# Editing a minibinder against a bacterial transcriptional regulator

The target is a bacterial transcriptional regulator, or possibly one domain of it.

Target sequence: MTDAELFRALGNDRRLQILAWLKDPTAHFPPQRDGDLIEDGVCGQLIAEKLGINASTLSEHMRVLQGCGLVIAKRIKQWTFYRRNGERLQALASIVGGI

Starting minibinder: MNKKEIKKEIKEIGKEVKKAEKEKDKKKKEEMGKKVKEKMIKLSEEIIKDLGGDESDKKLLEKIKKLESKKVGIIYAILNLIFLRRQN

Nothing here is measured: all structures and outcomes come from computational prediction.

## 1. L60M + I74K

Binder L60, in helix 3, rests on target A93 and V96, and binder I74, in helix 4, on target D3. The calculation disfavors the variant. M60 keeps leucine's partners, but K74 lies against target F7 instead of pairing with D3. Binder A77 and L81 also lose contacts, suggesting that helix 4 sits less snugly.

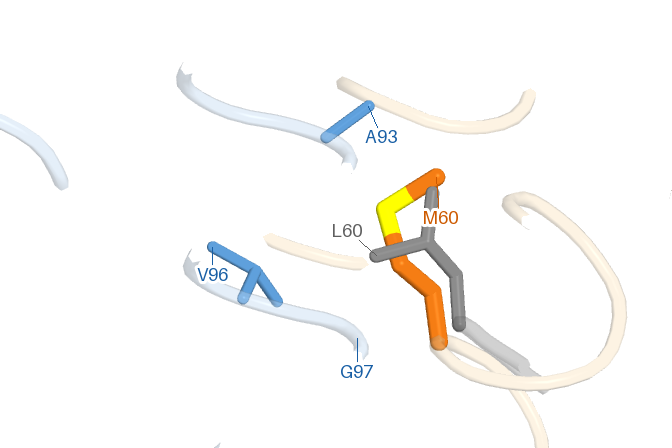
L60M beside target A93, V96 and G97, with the old side chain gray, the new one orange and target residues blue. Here and below, any dashes link polar atoms that lie close in one sampled model; only those that persist from model to model count as bonds in the text.

## 2. S56T + L84Q

Binder S56 grazes target I99, while binder L84 lies on target L16 and L19 and hydrogen-bonds through its backbone to target R84. The pair is predicted to be harmful. No reliable binding mode emerges, plausibly because a polar amide suits the leucine patch poorly.

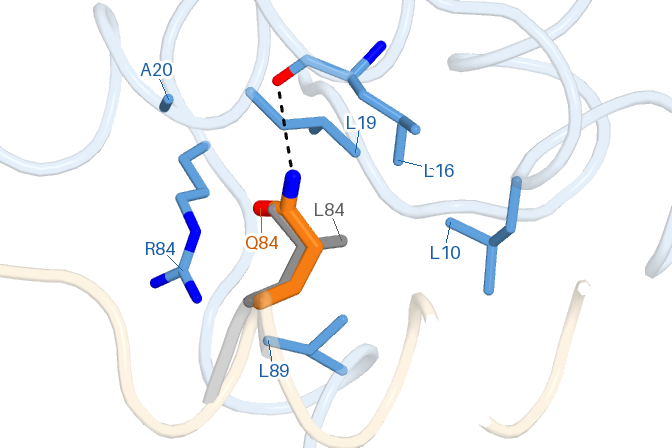
L84Q with target L16, L19 and R84.

## 3. K71R + G73Y

Binder K71, in the loop before helix 4, brushes target D3, and binder G73 brushes target F7. This variant is disfavored by the calculation. R71 forms a salt bridge with D3 and Y73 meets F7, but binder L81 and L84 lose target L89 and L16, respectively. Gains at one end of the helix may cost packing at the other.

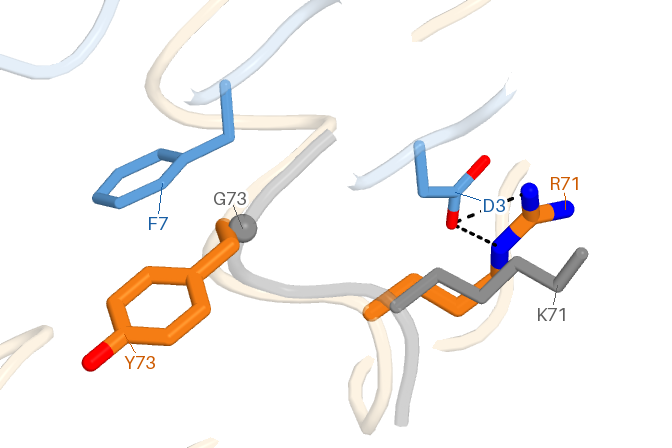
G73Y + K71R near target D3 and F7.

## 4. L60V + A77I

Binder L60 covers target A93 and V96, and the small binder A77 sits against target L6. These edits are predicted to be very harmful. The binder cannot be placed with confidence. Valine may fall short of its partners, while isoleucine may crowd a close approach between helices.

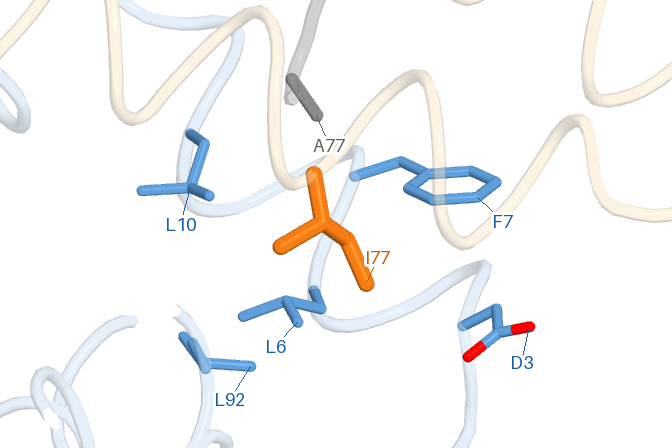
A77I among target L6, F7 and L10.

## 5. K63L + I74N + N88R

Binder I74 contacts target D3, while binder K63 and N88 only skim target V96 and K23, respectively. The calculation strongly disfavors the combination. With no dependable complex to inspect, the cause is unclear, though asparagine offers less packing surface than isoleucine and is a poor helix former.

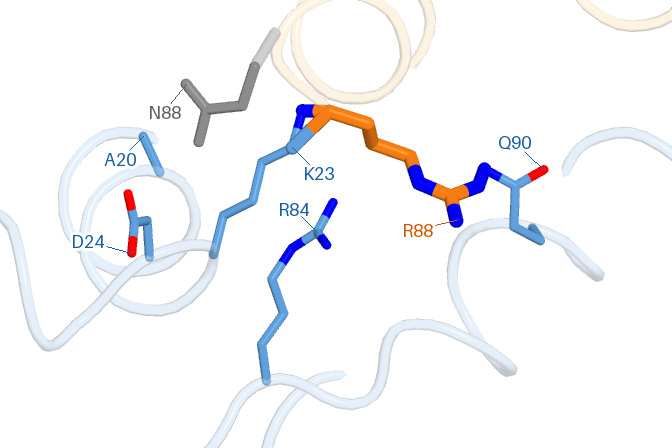
N88R near target K23, D24 and R84.

## 6. S69A + F83Y

Neither binder S69, in a loop, nor binder F83, in helix 4, touches the target consistently. The variant is predicted to be helpful and becomes the working design. A69 stays clear and Y83 just reaches target L16. Binder Y76 gains a hydrogen bond to target D13, and binder Q87 settles against target A20 and K23, so the benefit may be indirect.

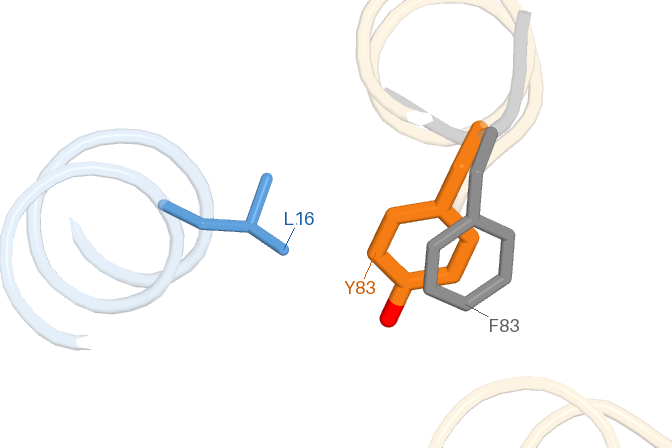
F83Y beside target L16.

## 7. I78V + L84Q + Q87N

Binder I78 meets target V96, and binder L84 covers target L16, L19 and L89. Binder Q87, just past helix 4, hydrogen-bonds to target R84 and the backbone of target A20. The predicted effect is very harmful. As with the earlier L84Q variant, no convincing complex forms, though the shorter side chains at 78 and 87 could share the blame.

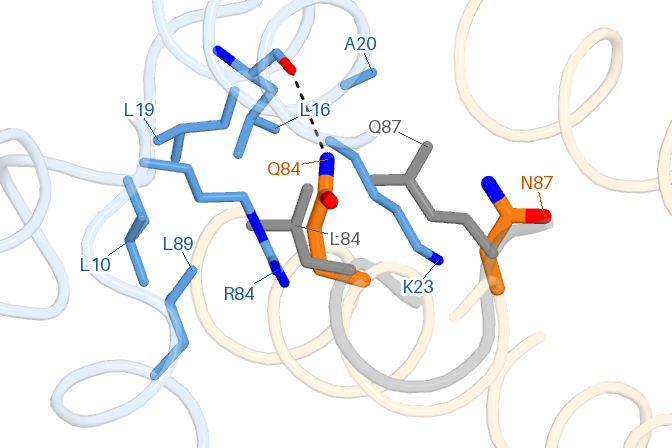
L84Q + Q87N with target L16, L19, A20 and R84.

## 8. S56R + G73Y

Binder S56 now has no persistent partner, and binder G73 is just within reach of target F7. The calculation disfavors this pair, so the working design stays. R56 only brushes target Q90 and S94, and Y73 again lies on F7. Both G73Y variants fare worse, but the contacts here do not explain why.

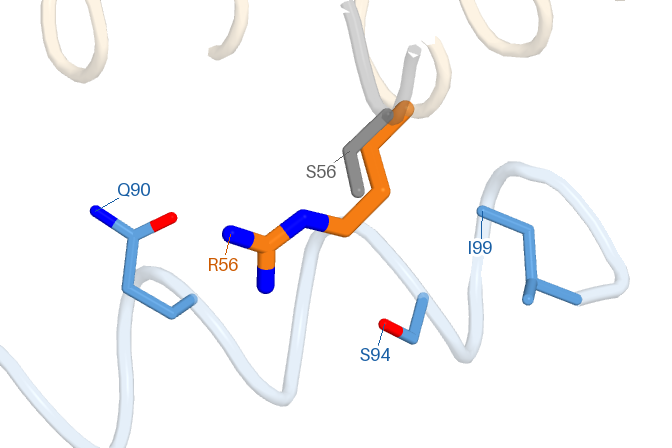
S56R near target Q90, S94 and I99.

## 9. E21L + N80E + Q87I

Binder E21, in helix 1, skims target F7. Binder N80 hydrogen-bonds to the backbone of target L10 and touches target L16, and binder Q87 bonds to target A20 and R84. Together the edits are predicted to be very harmful. The binding mode becomes uncertain, perhaps because neither glutamate nor isoleucine has a side chain that can donate a hydrogen bond to a backbone carbonyl.

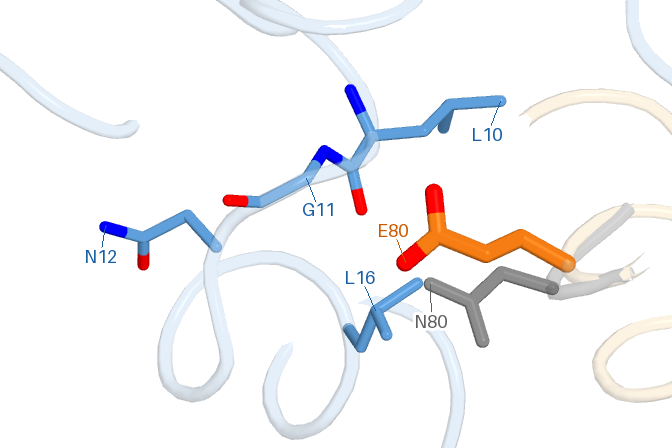
N80E beside target L10, G11 and L16.

## 10. K63P + Q87H

Binder K63, in helix 3, now hydrogen-bonds to the backbone of target I99, and binder Q87 lies against target A20 and K23. The variant is strongly disfavored by the calculation. No trustworthy arrangement is found. Proline probably disrupts the helix, and histidine may not reproduce glutamine's hydrogen bonds.

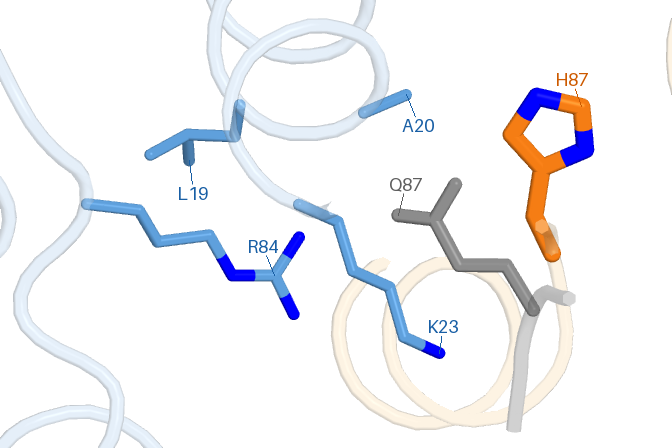
Q87H among target A20, K23 and R84.

## 11. K7R + K18M + N80K

In helix 1, binder K7 hydrogen-bonds to target Q17 and binder K18 grazes target D13; in helix 4, binder N80 holds the backbone of target L10. This set is predicted to be very harmful. The binder again has no well-defined placement. Long, charged residues of either sign may fit poorly at 80, although neither has been tried alone.

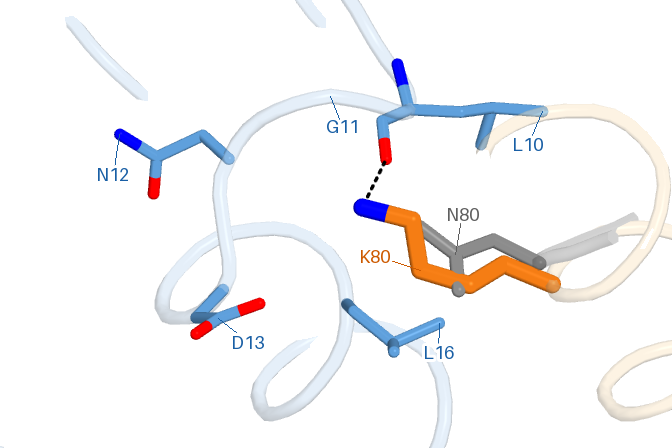
N80K near target L10, D13 and L16.

## 12. I74Q + A77V

Binder I74 touches target D3 and F7, and binder A77 nestles against target L6 and L10. The calculation disfavors the change. Q74 keeps only F7, and V77 trades L6 for F7. Binder Y76 loses target G11 and D13, and binder N80 loses its bond to L10, as though extra bulk at 77 lifts the helix.

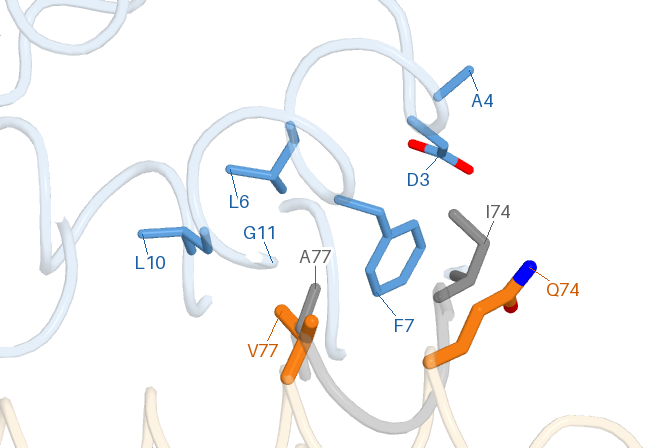
A77V + I74Q with target D3, L6, F7 and L10.

## 13. K3I + K7E + I74Y

Binder K3 makes no regular target contact, binder K7 bonds to target Q17, and binder I74 meets target D3 and F7. The calculation favors this variant, which becomes the working design. I3 and E7 have no lasting partners, so the Q17 bond appears dispensable. Y74 spreads over target D3 and L6 while binder A77 picks up F7. The ring's broad surface is a plausible but unisolated cause.

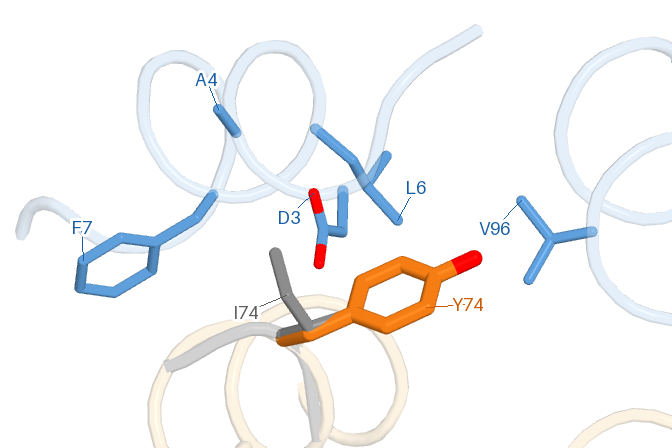
I74Y beside target D3, L6 and F7.

## 14. K59R + Y76P

Binder K59, in helix 3, rests on target G97, and binder Y76 covers target G11. The pair is predicted to be very harmful. R59 and P76 make only glancing contacts, binder Y74 leaves target D3 and L6, and binder K71 loses the salt bridge it had formed with D3. Proline likely distorts the start of helix 4.

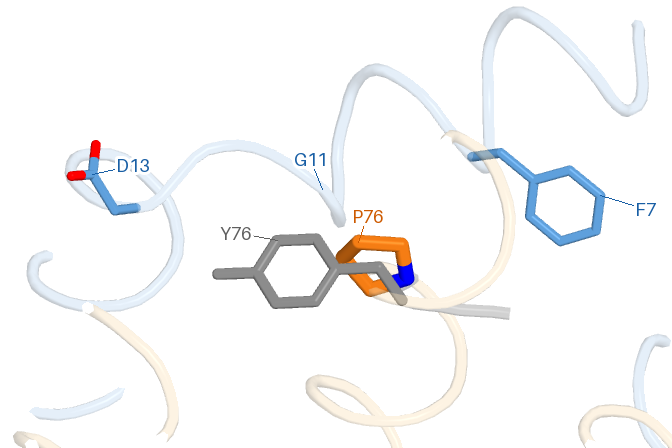
Y76P near target F7, G11 and D13.

## 15. N80S + L84I

Binder N80 bonds to the backbone of target L10, and binder L84 fits among target L16, L19, A20 and L89. Here the edits are strongly disfavored by the calculation. S80 preserves the hydrogen bond, but I84 loses L16 and L89, and binder L81 also loses L89. This patch seems to need leucine's shape as well as its hydrophobicity.

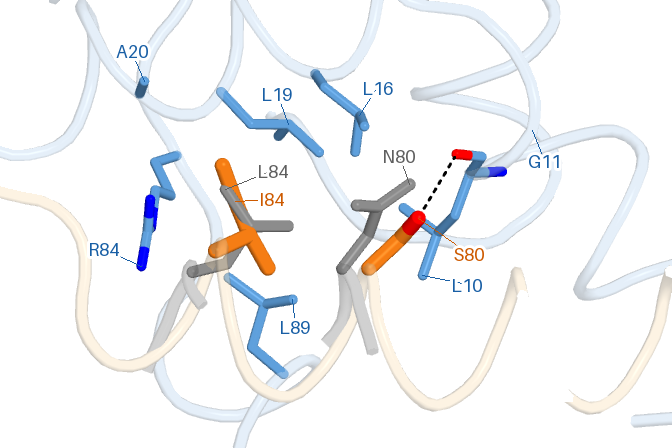
L84I + N80S with target L10, L16, L19 and L89.

## 16. E21W + S56E

Binder E21 lies against target F7, and binder S56 only just reaches target Q90. The edits are predicted to be helpful, and both enter the working design. W21 finds no stable partner, but E56 hydrogen-bonds to target Q90 and S94, including the S94 backbone. Glutamate's reach and hydrogen-bond-accepting oxygens probably suit this polar edge.

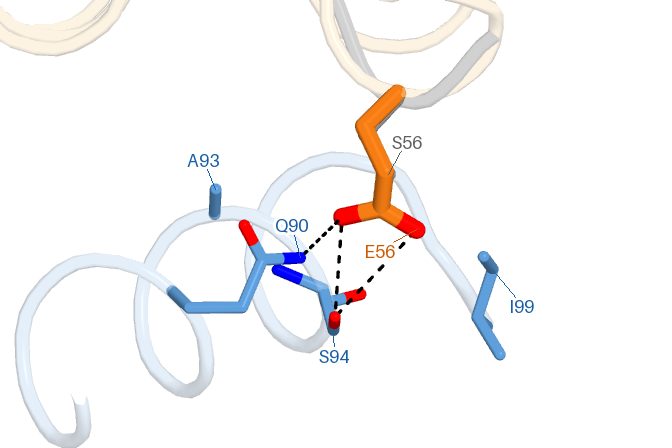
S56E beside target Q90, A93 and S94.

## 17. W21V + K59R

Binder W21 has no consistent target contact, and binder K59 skims target G97 and I99. This variant is favored by the calculation and replaces the working design. V21 stays off the target, R59 settles on G97, and binder V17 gains target F7, perhaps given room by the smaller residue at 21. Arginine's presence here points to proline as the main problem in variant 14.

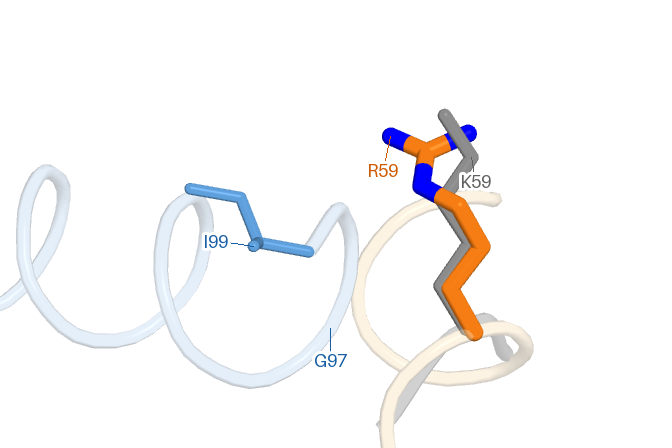
K59R near target G97 and I99.

## 18. K24E + K71D + Y74L

Binder K24, in a loop, has no steady partner; binder K71 forms a salt bridge with target D3, and binder Y74 covers target D3 and L6. The calculation strongly disfavors these edits. E24 stays off the target and L74 keeps tyrosine's partners, but D71 loses the bridge, and binder V17 leaves target F7. Setting one aspartate near another is the likeliest cost.

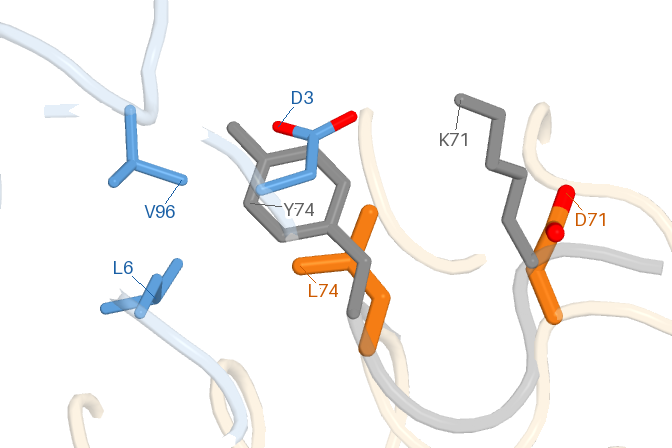
Y74L + K71D with target D3 and L6.

## 19. E56A + L81F + N88H

Binder E56 bonds to target Q90 and S94, binder L81 sits among target L10, L89 and A93, and binder N88 brushes target K23 and D24. The variant is predicted to be very harmful. A56 gives up the hydrogen bonds, and H88 remains peripheral. F81 reaches further, to target L6, F7, L92 and V96, but the binder shifts, losing the contacts of its L60 with A93 and its K71 with target D3. The ring may be too large for this site.

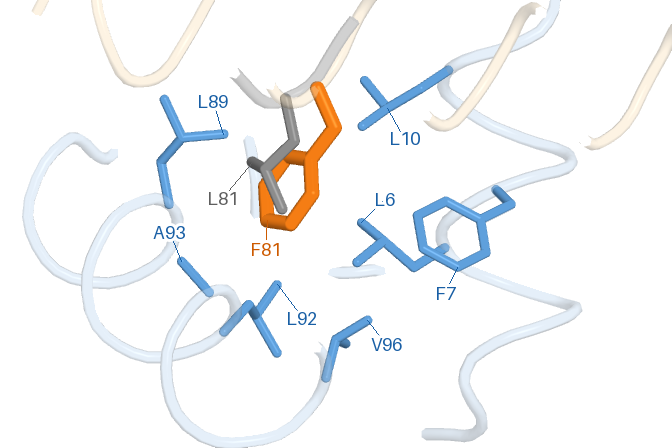
L81F among target L6, F7, L10, L89 and A93.

## What this target wants

The best design is variant 17, carrying K3I + K7E + E21V + S56E + K59R + S69A + I74Y + F83Y. The calculation favors it strongly over the start and models its interface with confidence.

Final sequence: MNIKEIEKEIKEIGKEVKKAVKEKDKKKKEEMGKKVKEKMIKLSEEIIKDLGGDEEDKRLLEKIKKLEAKKVGYIYAILNLIYLRRQN

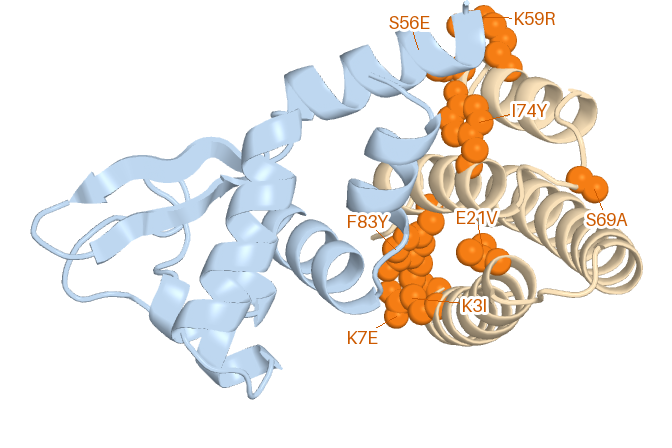
The whole final complex, with the target pale blue, the binder pale orange and side chains that differ from the start as orange spheres.

Because edits always come in groups, preferences at single positions are inferences. The predictions favor an intact binder helix 4 laid along the target's hydrophobic surface: tyrosine at 74 over target D3 and L6, tyrosine at 76 over target G11, a small alanine at 77, and isoleucine at 78 against target V96. Leucines at 81 and 84 fill the patch around target L10, L16, L19 and L89, with binder Y83 alongside and binder L60 covering target A93 and V96.

Around this core, the predictions favor well-matched polar groups: binder N80 for the backbone of target L10, binder E56 for target Q90 and S94, binder K71 for target D3, binder R59 against target G97, and binder Q87 beside target A20 and K23. They disfavor variants with proline in the binder's helices, added bulk at 73, 77 or 81, a long charged residue at 80, glutamine or isoleucine at 84, or an acid at 71. Extra contacts appear to help only when the existing packing survives.